Researcher: The target is a WXG100 family type VII secretion target from Mycobacteroides: MDGRSDSGGVIRVRPEELHHSAAMLHEIAQDLKTAHGQAHGQLTDLLSEFGEGPARSMLAEHLSTWEEETRSHHEHLTGQAEFHTTMAHKFVEIDKL

The starting minibinder is: MRFREVARAAVRILRNLIKSDKRIGRKLVRRGDRPSLYEPAFKVARPTTEAARSLARKLLSAA

Folding the sequences together gives this model.
């Protein structure tokens, strides 16, 4: 089904492939957000159990950096998914004309 | 809860996250018939996994 090539065009992908890849990128972005959100929440709950000291400070610093990286990664994947959707719409518009 | 037990619990959470990141990364790699469509996304899996490993190592050495 997927993987069949279309021999035409400047880009060697079909609109159906772009819609599929956009859906997969959205799913992967959500999976990333969910997995990291769960880990961040569980680790945040553990912060108070370390007591004050270097280990708690280290964990808090790393958690903040990770949350920022996770947000950036999620936005990147979502942006790529939207780009694939936009490209698919452009190819469909060309076919209508 | 003793420090070592709390550190061990944190490491378990990080190891579970690393497993999830590997599963997510495998989804990206399995789209290999169109790698150029997923190339920007490949940058995601490796840095996230390494960050989790680095934190786990630091927690274990502090324990």
């Amino acid at each position: 089904m997927d993987g069949r090539s279309d021999s035409g065009g400047v880009i060697r992908v079909r609109p159906e492939e772009l819609h599929h890849s956009a859906a997969m990128l959205h799913e992967i972005a959500q999976d990333l957000k969910t997995a990291h959100g769960q880990a961040h929440g569980q680790l945040t709950d553990l912060l108070s159990e370390f007591g004050e000291g270097p280990a708690r400070s280290m964990l808090a610093e790393h958690l903040s950096t990770w949350e920022e990286e996770t947000r950036s990664h999620h936005e990147h994947l979502t942006g790529q998914a939207e780009f694939h959707t936009t490209m698919a719409h452009k190819f469909v518009e060309i076919d209508k004309l | 809860m003793r420090f070592r037990e709390v550190a061990r619990a944190a490491v378990r959470i990080l190891r579970n996250l690393i497993k999830s990141d590997k599963r997510i990364g495998r989804k990206l790699v399995r789209r290999g018939d169109r790698p150029s469509l997923y190339e920007p996304a490949f940058k995601v899996a490796r840095p996230t996994t390494e960050a989790a490993r680095s934190l786990a190592r630091k927690l274990l050495s502090a324990a």

Modeller: All structures and binding effects discussed here are predicted rather than measured.

Researcher: The first mutant combines binder mutations L17→Y, K27→A, L28→A and P40→L. L17 touches target A35, H36, A39 and W66; K27 pairs with target E27 and D31; L28 meets target I28; and P40 meets target H76 and Q80. What happens?

Modeller: It is less likely to bind, by the model, so the starting design remains our reference, the best so far. No reliable pose emerges, and no single mutation can be blamed.

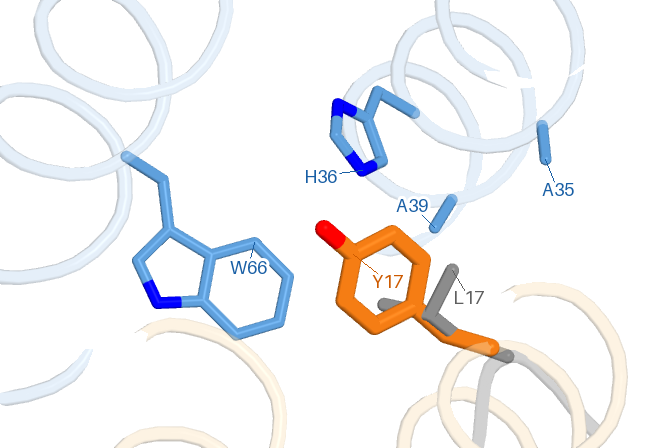
L17→Y beside target A35, H36, A39 and W66, with the old side chain gray, the new one orange and target residues blue. The close-ups each come from a single predicted structure, whose polar contacts are dashed; a bond that most other predictions lack is treated as absent in the text.

Researcher: What about F3→Y, Y38→Q, K43→Q and L59→S? F3 rests on target F50 and A55, Y38 on target S21 and L25, and L59 on target M58. K43 has no steady partner.

Modeller: The set is computed to be unfavorable, and its placement is uncertain. Making hydrophobic contacts more polar may be the cost.

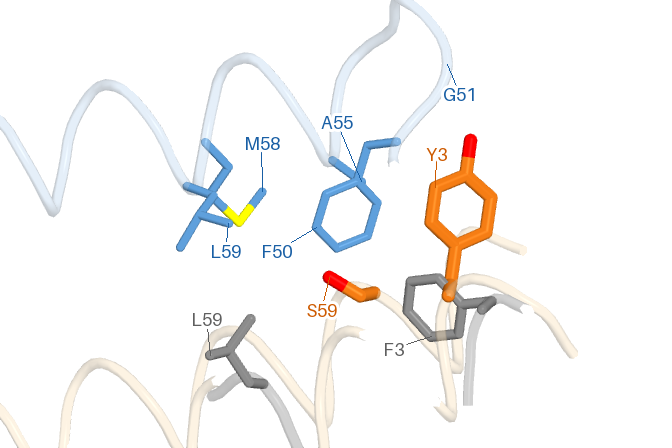
F3→Y and L59→S near target F50, A55 and M58.

Researcher: And L37→Q alone? This helix 2 leucine touches target V13 and H84, with a backbone hydrogen bond to the latter.

Modeller: The modelled interaction is about the same, and the reference stays. Glutamine only grazes target H76 and Q80, and binder K27 loses its salt bridge to target E27. The leucine seems dispensable here.

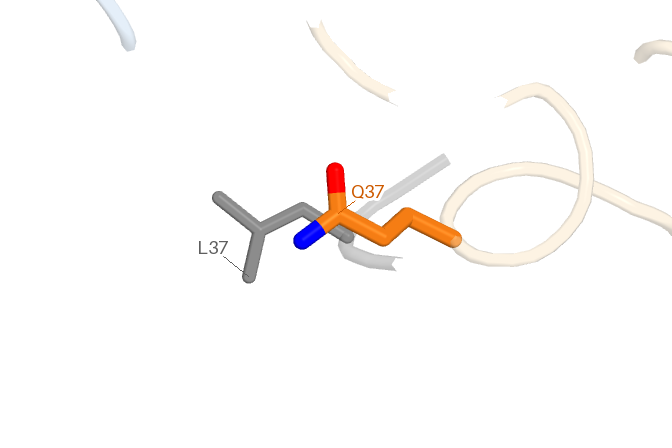
L37→Q, with the old binder laid onto the new pose and no target residue close enough to draw.

Researcher: Next come I13→L, L14→D, S20→D and P40→L. I13 lies against target A39, Q42, L43 and L46, and L14 against target L43 and W66. S20 brushes target A35, while P40 meets target H76 and Q80.

Modeller: The modelled interaction gets weaker, with no dependable pose. Aspartate at 14 is a suspect, since burying a charge among hydrophobic residues is costly.

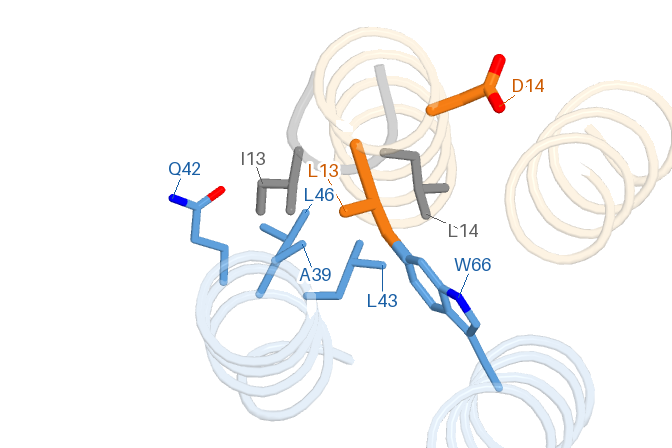
I13→L and L14→D beside target A39, Q42, L43, L46 and W66.

Researcher: How about A10→K, A51→Q, A52→M and L59→K? A10 skims target L43, L46 and F50, and A51 skims target W66 and E69. A52 touches target W66, and L59 target M58.

Modeller: This mutant is less likely to bind, by the model, and cannot be placed confidently. Larger residues may crowd the alanine sites.

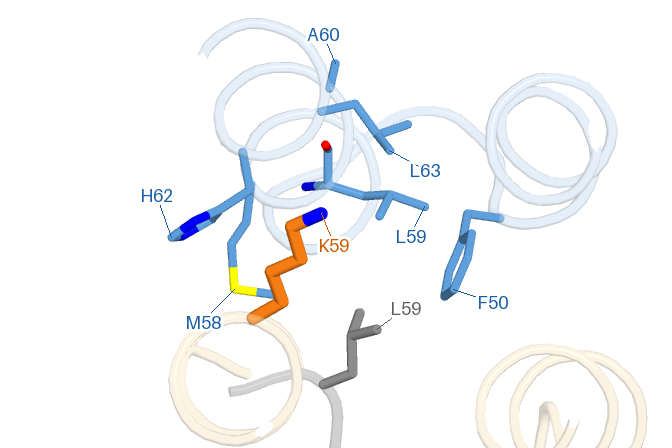
L59→K, laid onto the earlier pose, near target M58, L59 and H62.

Researcher: What does L28→I do? The helix 1 leucine sits against target I28.

Modeller: The modelled interaction gets much stronger, making this the new reference. Isoleucine keeps that contact, while binder R31 gains a salt bridge to target E27 and a backbone hydrogen bond to target H20. Branching nearer the backbone may seat this end of the helix better.

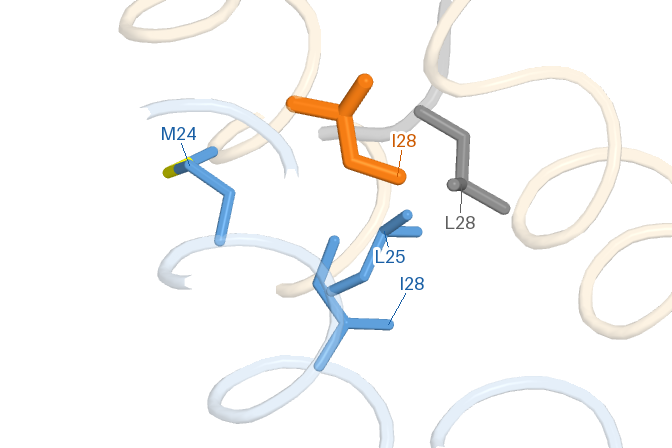
L28→I beside target M24, L25 and I28.

Researcher: On that reference, consider A7→R, R31→M, Y38→R and L55→E. A7 touches target F50; R31 engages target H20, M24 and E27; Y38 covers target S21, M24 and L25; and L55 meets target H62.

Modeller: They are computed to be strongly unfavorable, leaving no trustworthy pose. Removing a salt bridge while adding charges at packing sites probably contributes.

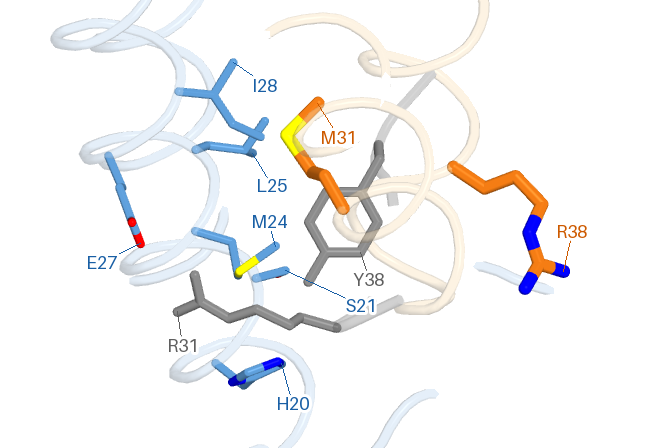
R31→M and Y38→R, laid onto the earlier pose, near target H20, S21, M24, L25 and E27.

Researcher: What of I24→L, Y38→W, P40→K and L55→A? I24 contacts target I28, D31 and L32. Y38 covers target S21, M24 and L25, P40 meets target Q80, and L55 target H62.

Modeller: Binding is far less likely, by the model. With no settled pose, the cause is unclear.

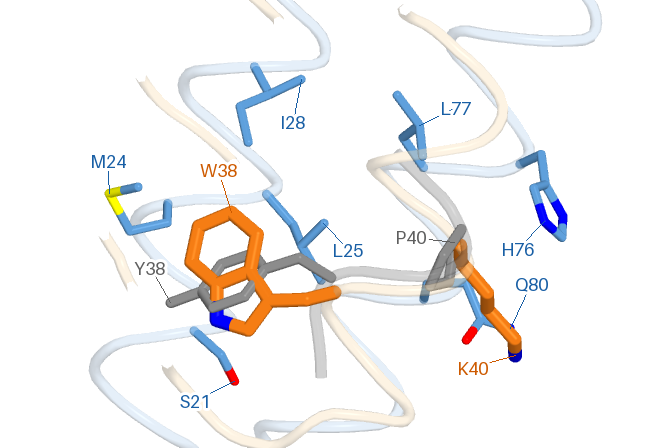
Y38→W and P40→K, laid onto the earlier pose, near target S21, M24, L25 and Q80.

Researcher: And K27→R alone? The lysine forms salt bridges with target E27 and D31.

Modeller: The modelled interaction gets much weaker. Arginine pairs only with target D31, and binder R31 loses its bonds to target H20 and E27. The charge is unchanged, so the bulkier tip probably fits this network poorly.

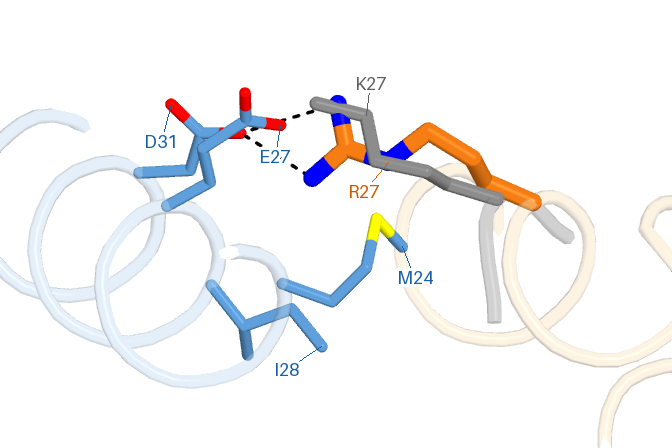
K27→R beside target E27, I28 and D31.

Researcher: Now take V6→A, L17→F, D33→P and Y38→Q. V6 touches target L46, E49 and F50; L17 target A35, H36, A39 and W66; and Y38 target S21, M24 and L25. Loop residue D33 lies near the like-charged target E17.

Modeller: The combination is computed to be very unfavorable. F17 keeps the leucine's partners and P33 touches target S21, but A6 loses target L46 and Q38 has no steady contact. Lost packing may outweigh any relief from repulsion.

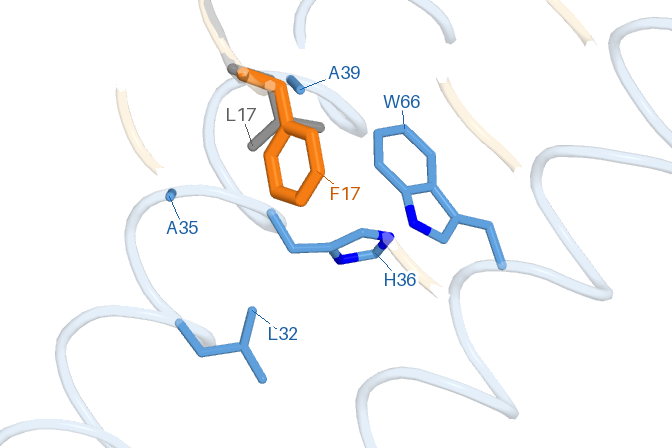
L17→F beside target A35, H36, A39 and W66.

Researcher: What about F3→W, L17→E, R34→E and Y38→M? F3 rests on target F50 and A55, and L17 and Y38 have the partners just described. R34 touches target V13 and pairs with target E17.

Modeller: By the model, this mutant is much less likely to bind, and its pose is unresolved. Plausibly, E34 repels target E17 and the glutamate at binder 17 resists burial.

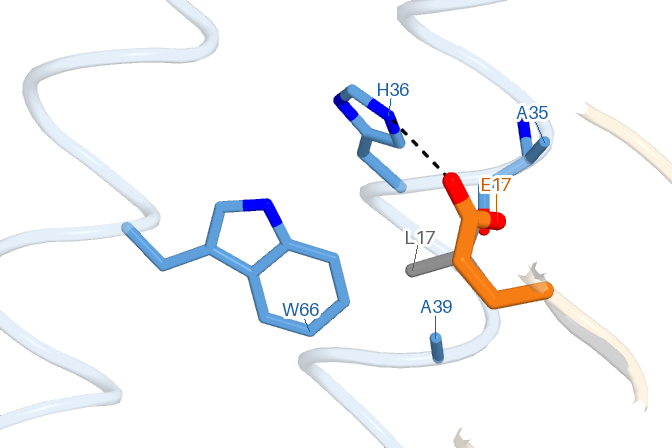
L17→E near target A35, H36, A39 and W66.

Researcher: And I13→V, L14→F, L37→E and V44→A? I13 contacts target A39, Q42 and L43; L14 target L43 and W66; L37 target V13, S21 and H84; and V44 target H73 and L77.

Modeller: The modelled interaction weakens sharply. V13 and F14 on the binder retain their partners, and E37 hydrogen-bonds to target H84. However, A44 loses target L77 and binder L17 loses target W66, suggesting a poorer fit.

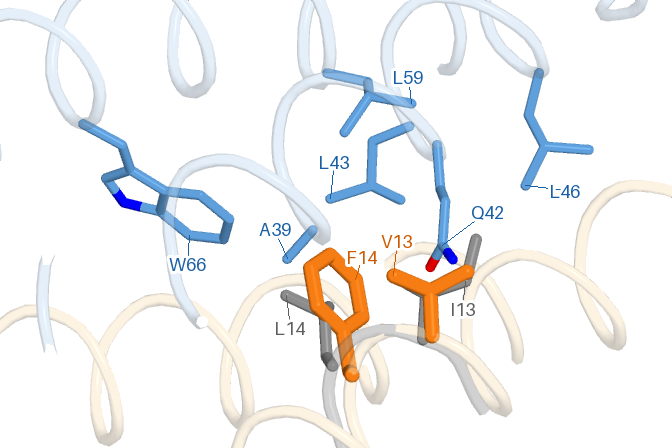
I13→V and L14→F beside target A39, Q42, L43 and W66.

Researcher: How do L17→Q, R31→T, V44→H and T48→Q fare? L17 and T48 both touch target H36, R31 pairs with target E27, and V44 meets target H73 and L77.

Modeller: Together they are computed to be highly unfavorable. The pose shifts: Q17 keeps only target W66, which Q48 also touches, T31 meets target L25, and H44 finds no steady partner. Several anchors probably fail together.

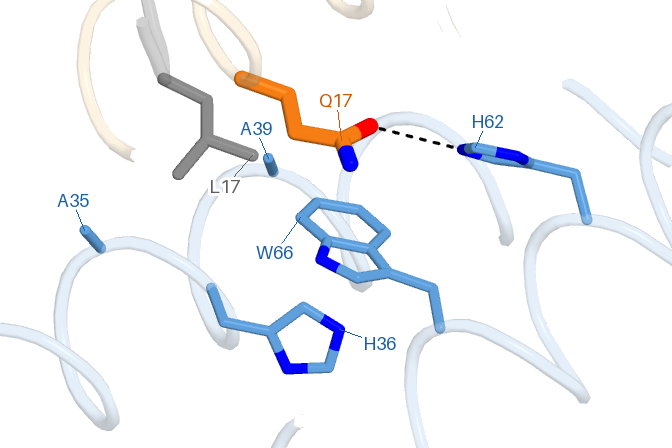
L17→Q near target A35, H36, A39 and W66.

Researcher: What about I13→Q alone, where isoleucine lies against target A39, Q42 and L43?

Modeller: The modelled interaction gets weaker. Glutamine hydrogen-bonds to target Q42 and still touches L43, but loses A39. The new bond apparently cannot replace hydrophobic packing.

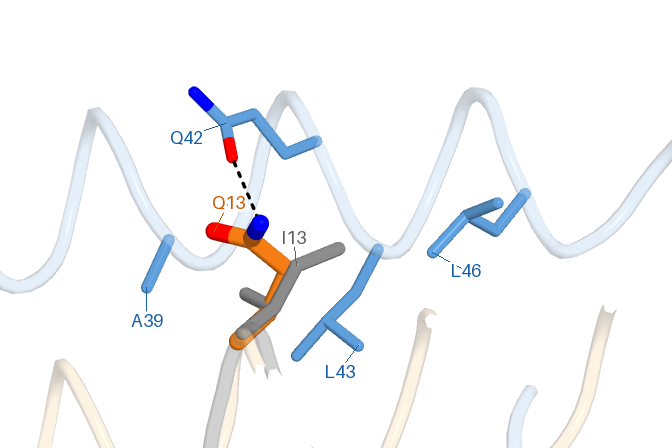
I13→Q beside target A39, Q42, L43 and L46.

Researcher: Consider L17→Y, D21→L, I24→M and P47→A. L17 touches target A35, H36, A39 and W66; D21 hydrogen-bonds to target H36; I24 meets target I28, D31 and L32. P47 has no steady contact.

Modeller: This mutant is more likely to bind, by the model, and becomes the reference. Y17 and M24 keep the old partners, L21 grazes target L32, and A47 still has no steady partner. The contacts don't explain the gain, though replacing proline may steady helix 2. L17→Y was also in the first mutant, so its company evidently matters.

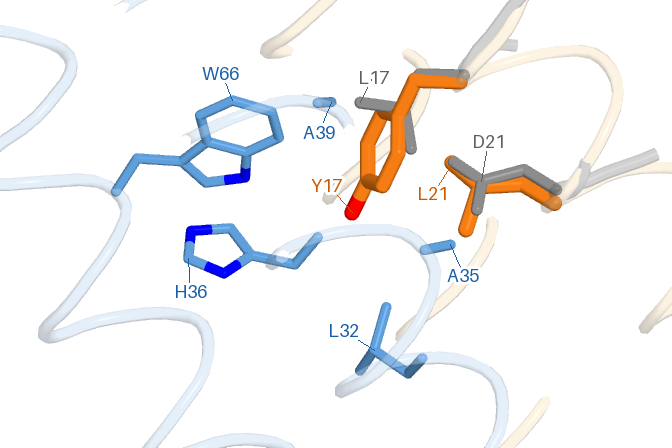
L17→Y and D21→L beside target L32, A35, H36, A39 and W66.

Researcher: From there, what do V6→L, T48→Q, A51→R and K58→D do? V6 contacts target L46, E49 and F50, T48 brushes target H73, A51 has no steady partner, and K58 touches target M58.

Modeller: They are computed to be favorable and are all carried forward. Q48 hydrogen-bonds to target W66, T70 and H73, R51 pairs with target E69, and D58 hydrogen-bonds to target H62. L6 loses target L46, but binder R2 gains a salt bridge to target E49. Longer side chains at 48 and 51 may reach unused polar partners, though neither is isolated.

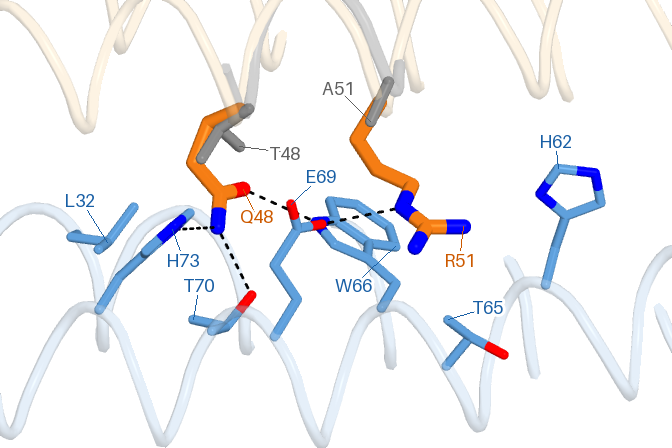
T48→Q and A51→R near target T65, W66, E69, T70 and H73.

Researcher: And Y17→I, L37→E, P40→Y and R51→K? Y17 spans target A35, H36, A39 and W66; L37 touches target V13, E17, S21 and H84; P40 meets target Q80; and R51 engages target T65, W66 and E69.

Modeller: The modelled interaction gets far weaker. E37 hydrogen-bonds to target S21, Y40 to target H73, and K51 keeps the salt bridge. Yet I17 loses target H36 and position 37 loses its packing, which may matter more.

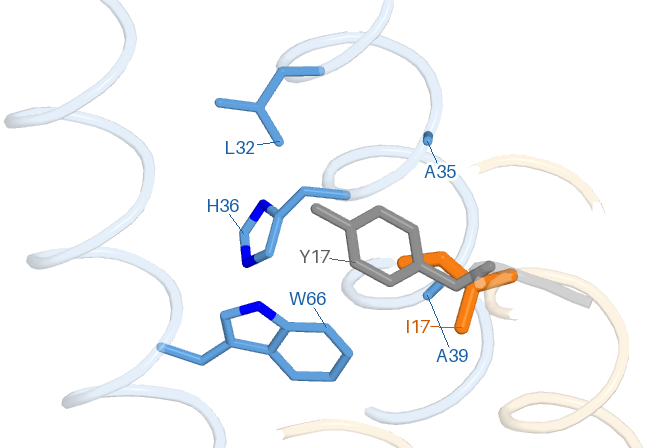
Y17→I beside target A35, H36, A39 and W66.

Researcher: What about I13→D, L37→G, A41→L and L55→Q? I13 contacts target A39, Q42, L43 and L46, and L37 target V13, E17, S21 and H84. A41 skims target L25, I28 and L77, while L55 meets target L59 and H62.

Modeller: Binding becomes much less likely, by the model, with no credible pose. A charge at 13 fits poorly with its hydrophobic surroundings, and glycine may loosen helix 2.

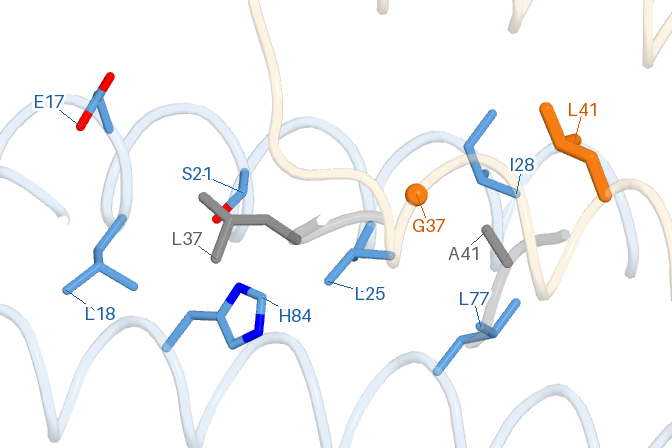
L37→G and A41→L, laid onto the earlier pose, near target S21, L25, I28, L77 and H84.

Researcher: And L55→I alone, where the leucine touches target L59 and H62?

Modeller: The modelled interaction is essentially unchanged, so the reference keeps leucine. Isoleucine trades target L59 for W66, suggesting that either shape fits.

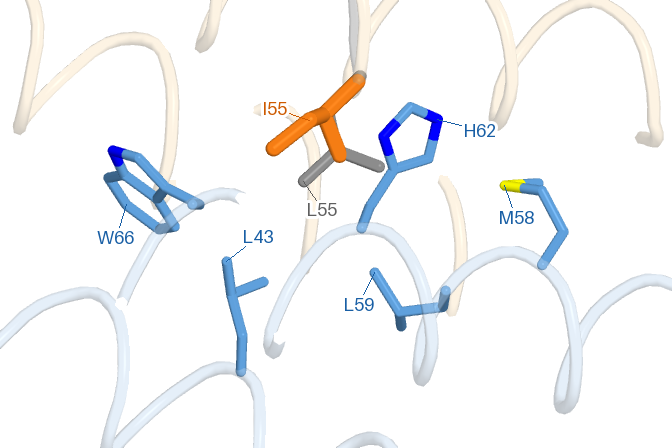
L55→I near target L59, H62 and W66.

Researcher: Which design is best overall?

Modeller: The one with V6→L, L17→Y, D21→L, I24→M, L28→I, P47→A, T48→Q, A51→R and K58→D. It has a confidently predicted interface and is far more likely to bind than the start, by the model: MRFRELARAAVRILRNYIKSLKRMGRKIVRRGDRPSLYEPAFKVARAQTERARSLARDLLSAA

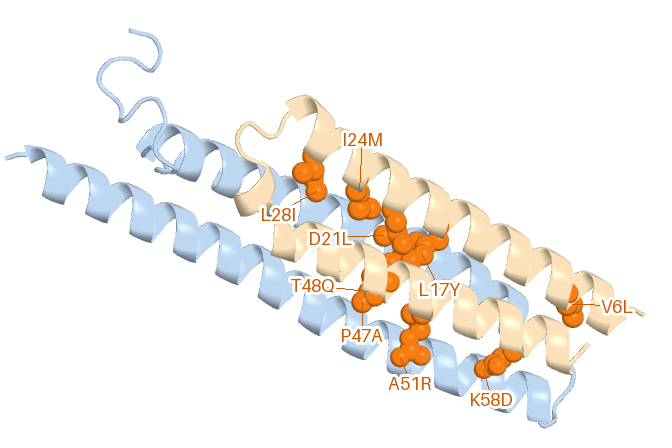
The whole final complex, with the target pale blue, the binder pale orange and side chains that differ from the start as orange spheres.

Researcher: What does this target want from a binder?

Modeller: The predictions favor a hydrophobic face on helix 1: F3 and L6 against target F50, I13 and L14 against target L43, Y17 against target H36 and W66, and M24 and I28 against target I28. Binder K27, R31 and R34 supply positive charge for target D31, E27 and E17.

On helix 2, they favor packing from Y38, V44 and leucine or isoleucine at 55, with polar Q48, R51 and D58 reaching target H73, E69 and H62.

Single mutations give the firmest evidence, favoring isoleucine over leucine at 28, lysine over arginine at 27, and isoleucine over glutamine at 13. Combined mutations suggest, less certainly, avoiding acidic residues at binder 13, 14, 17 and 34, and trading hydrophobic packing for a stray hydrogen bond.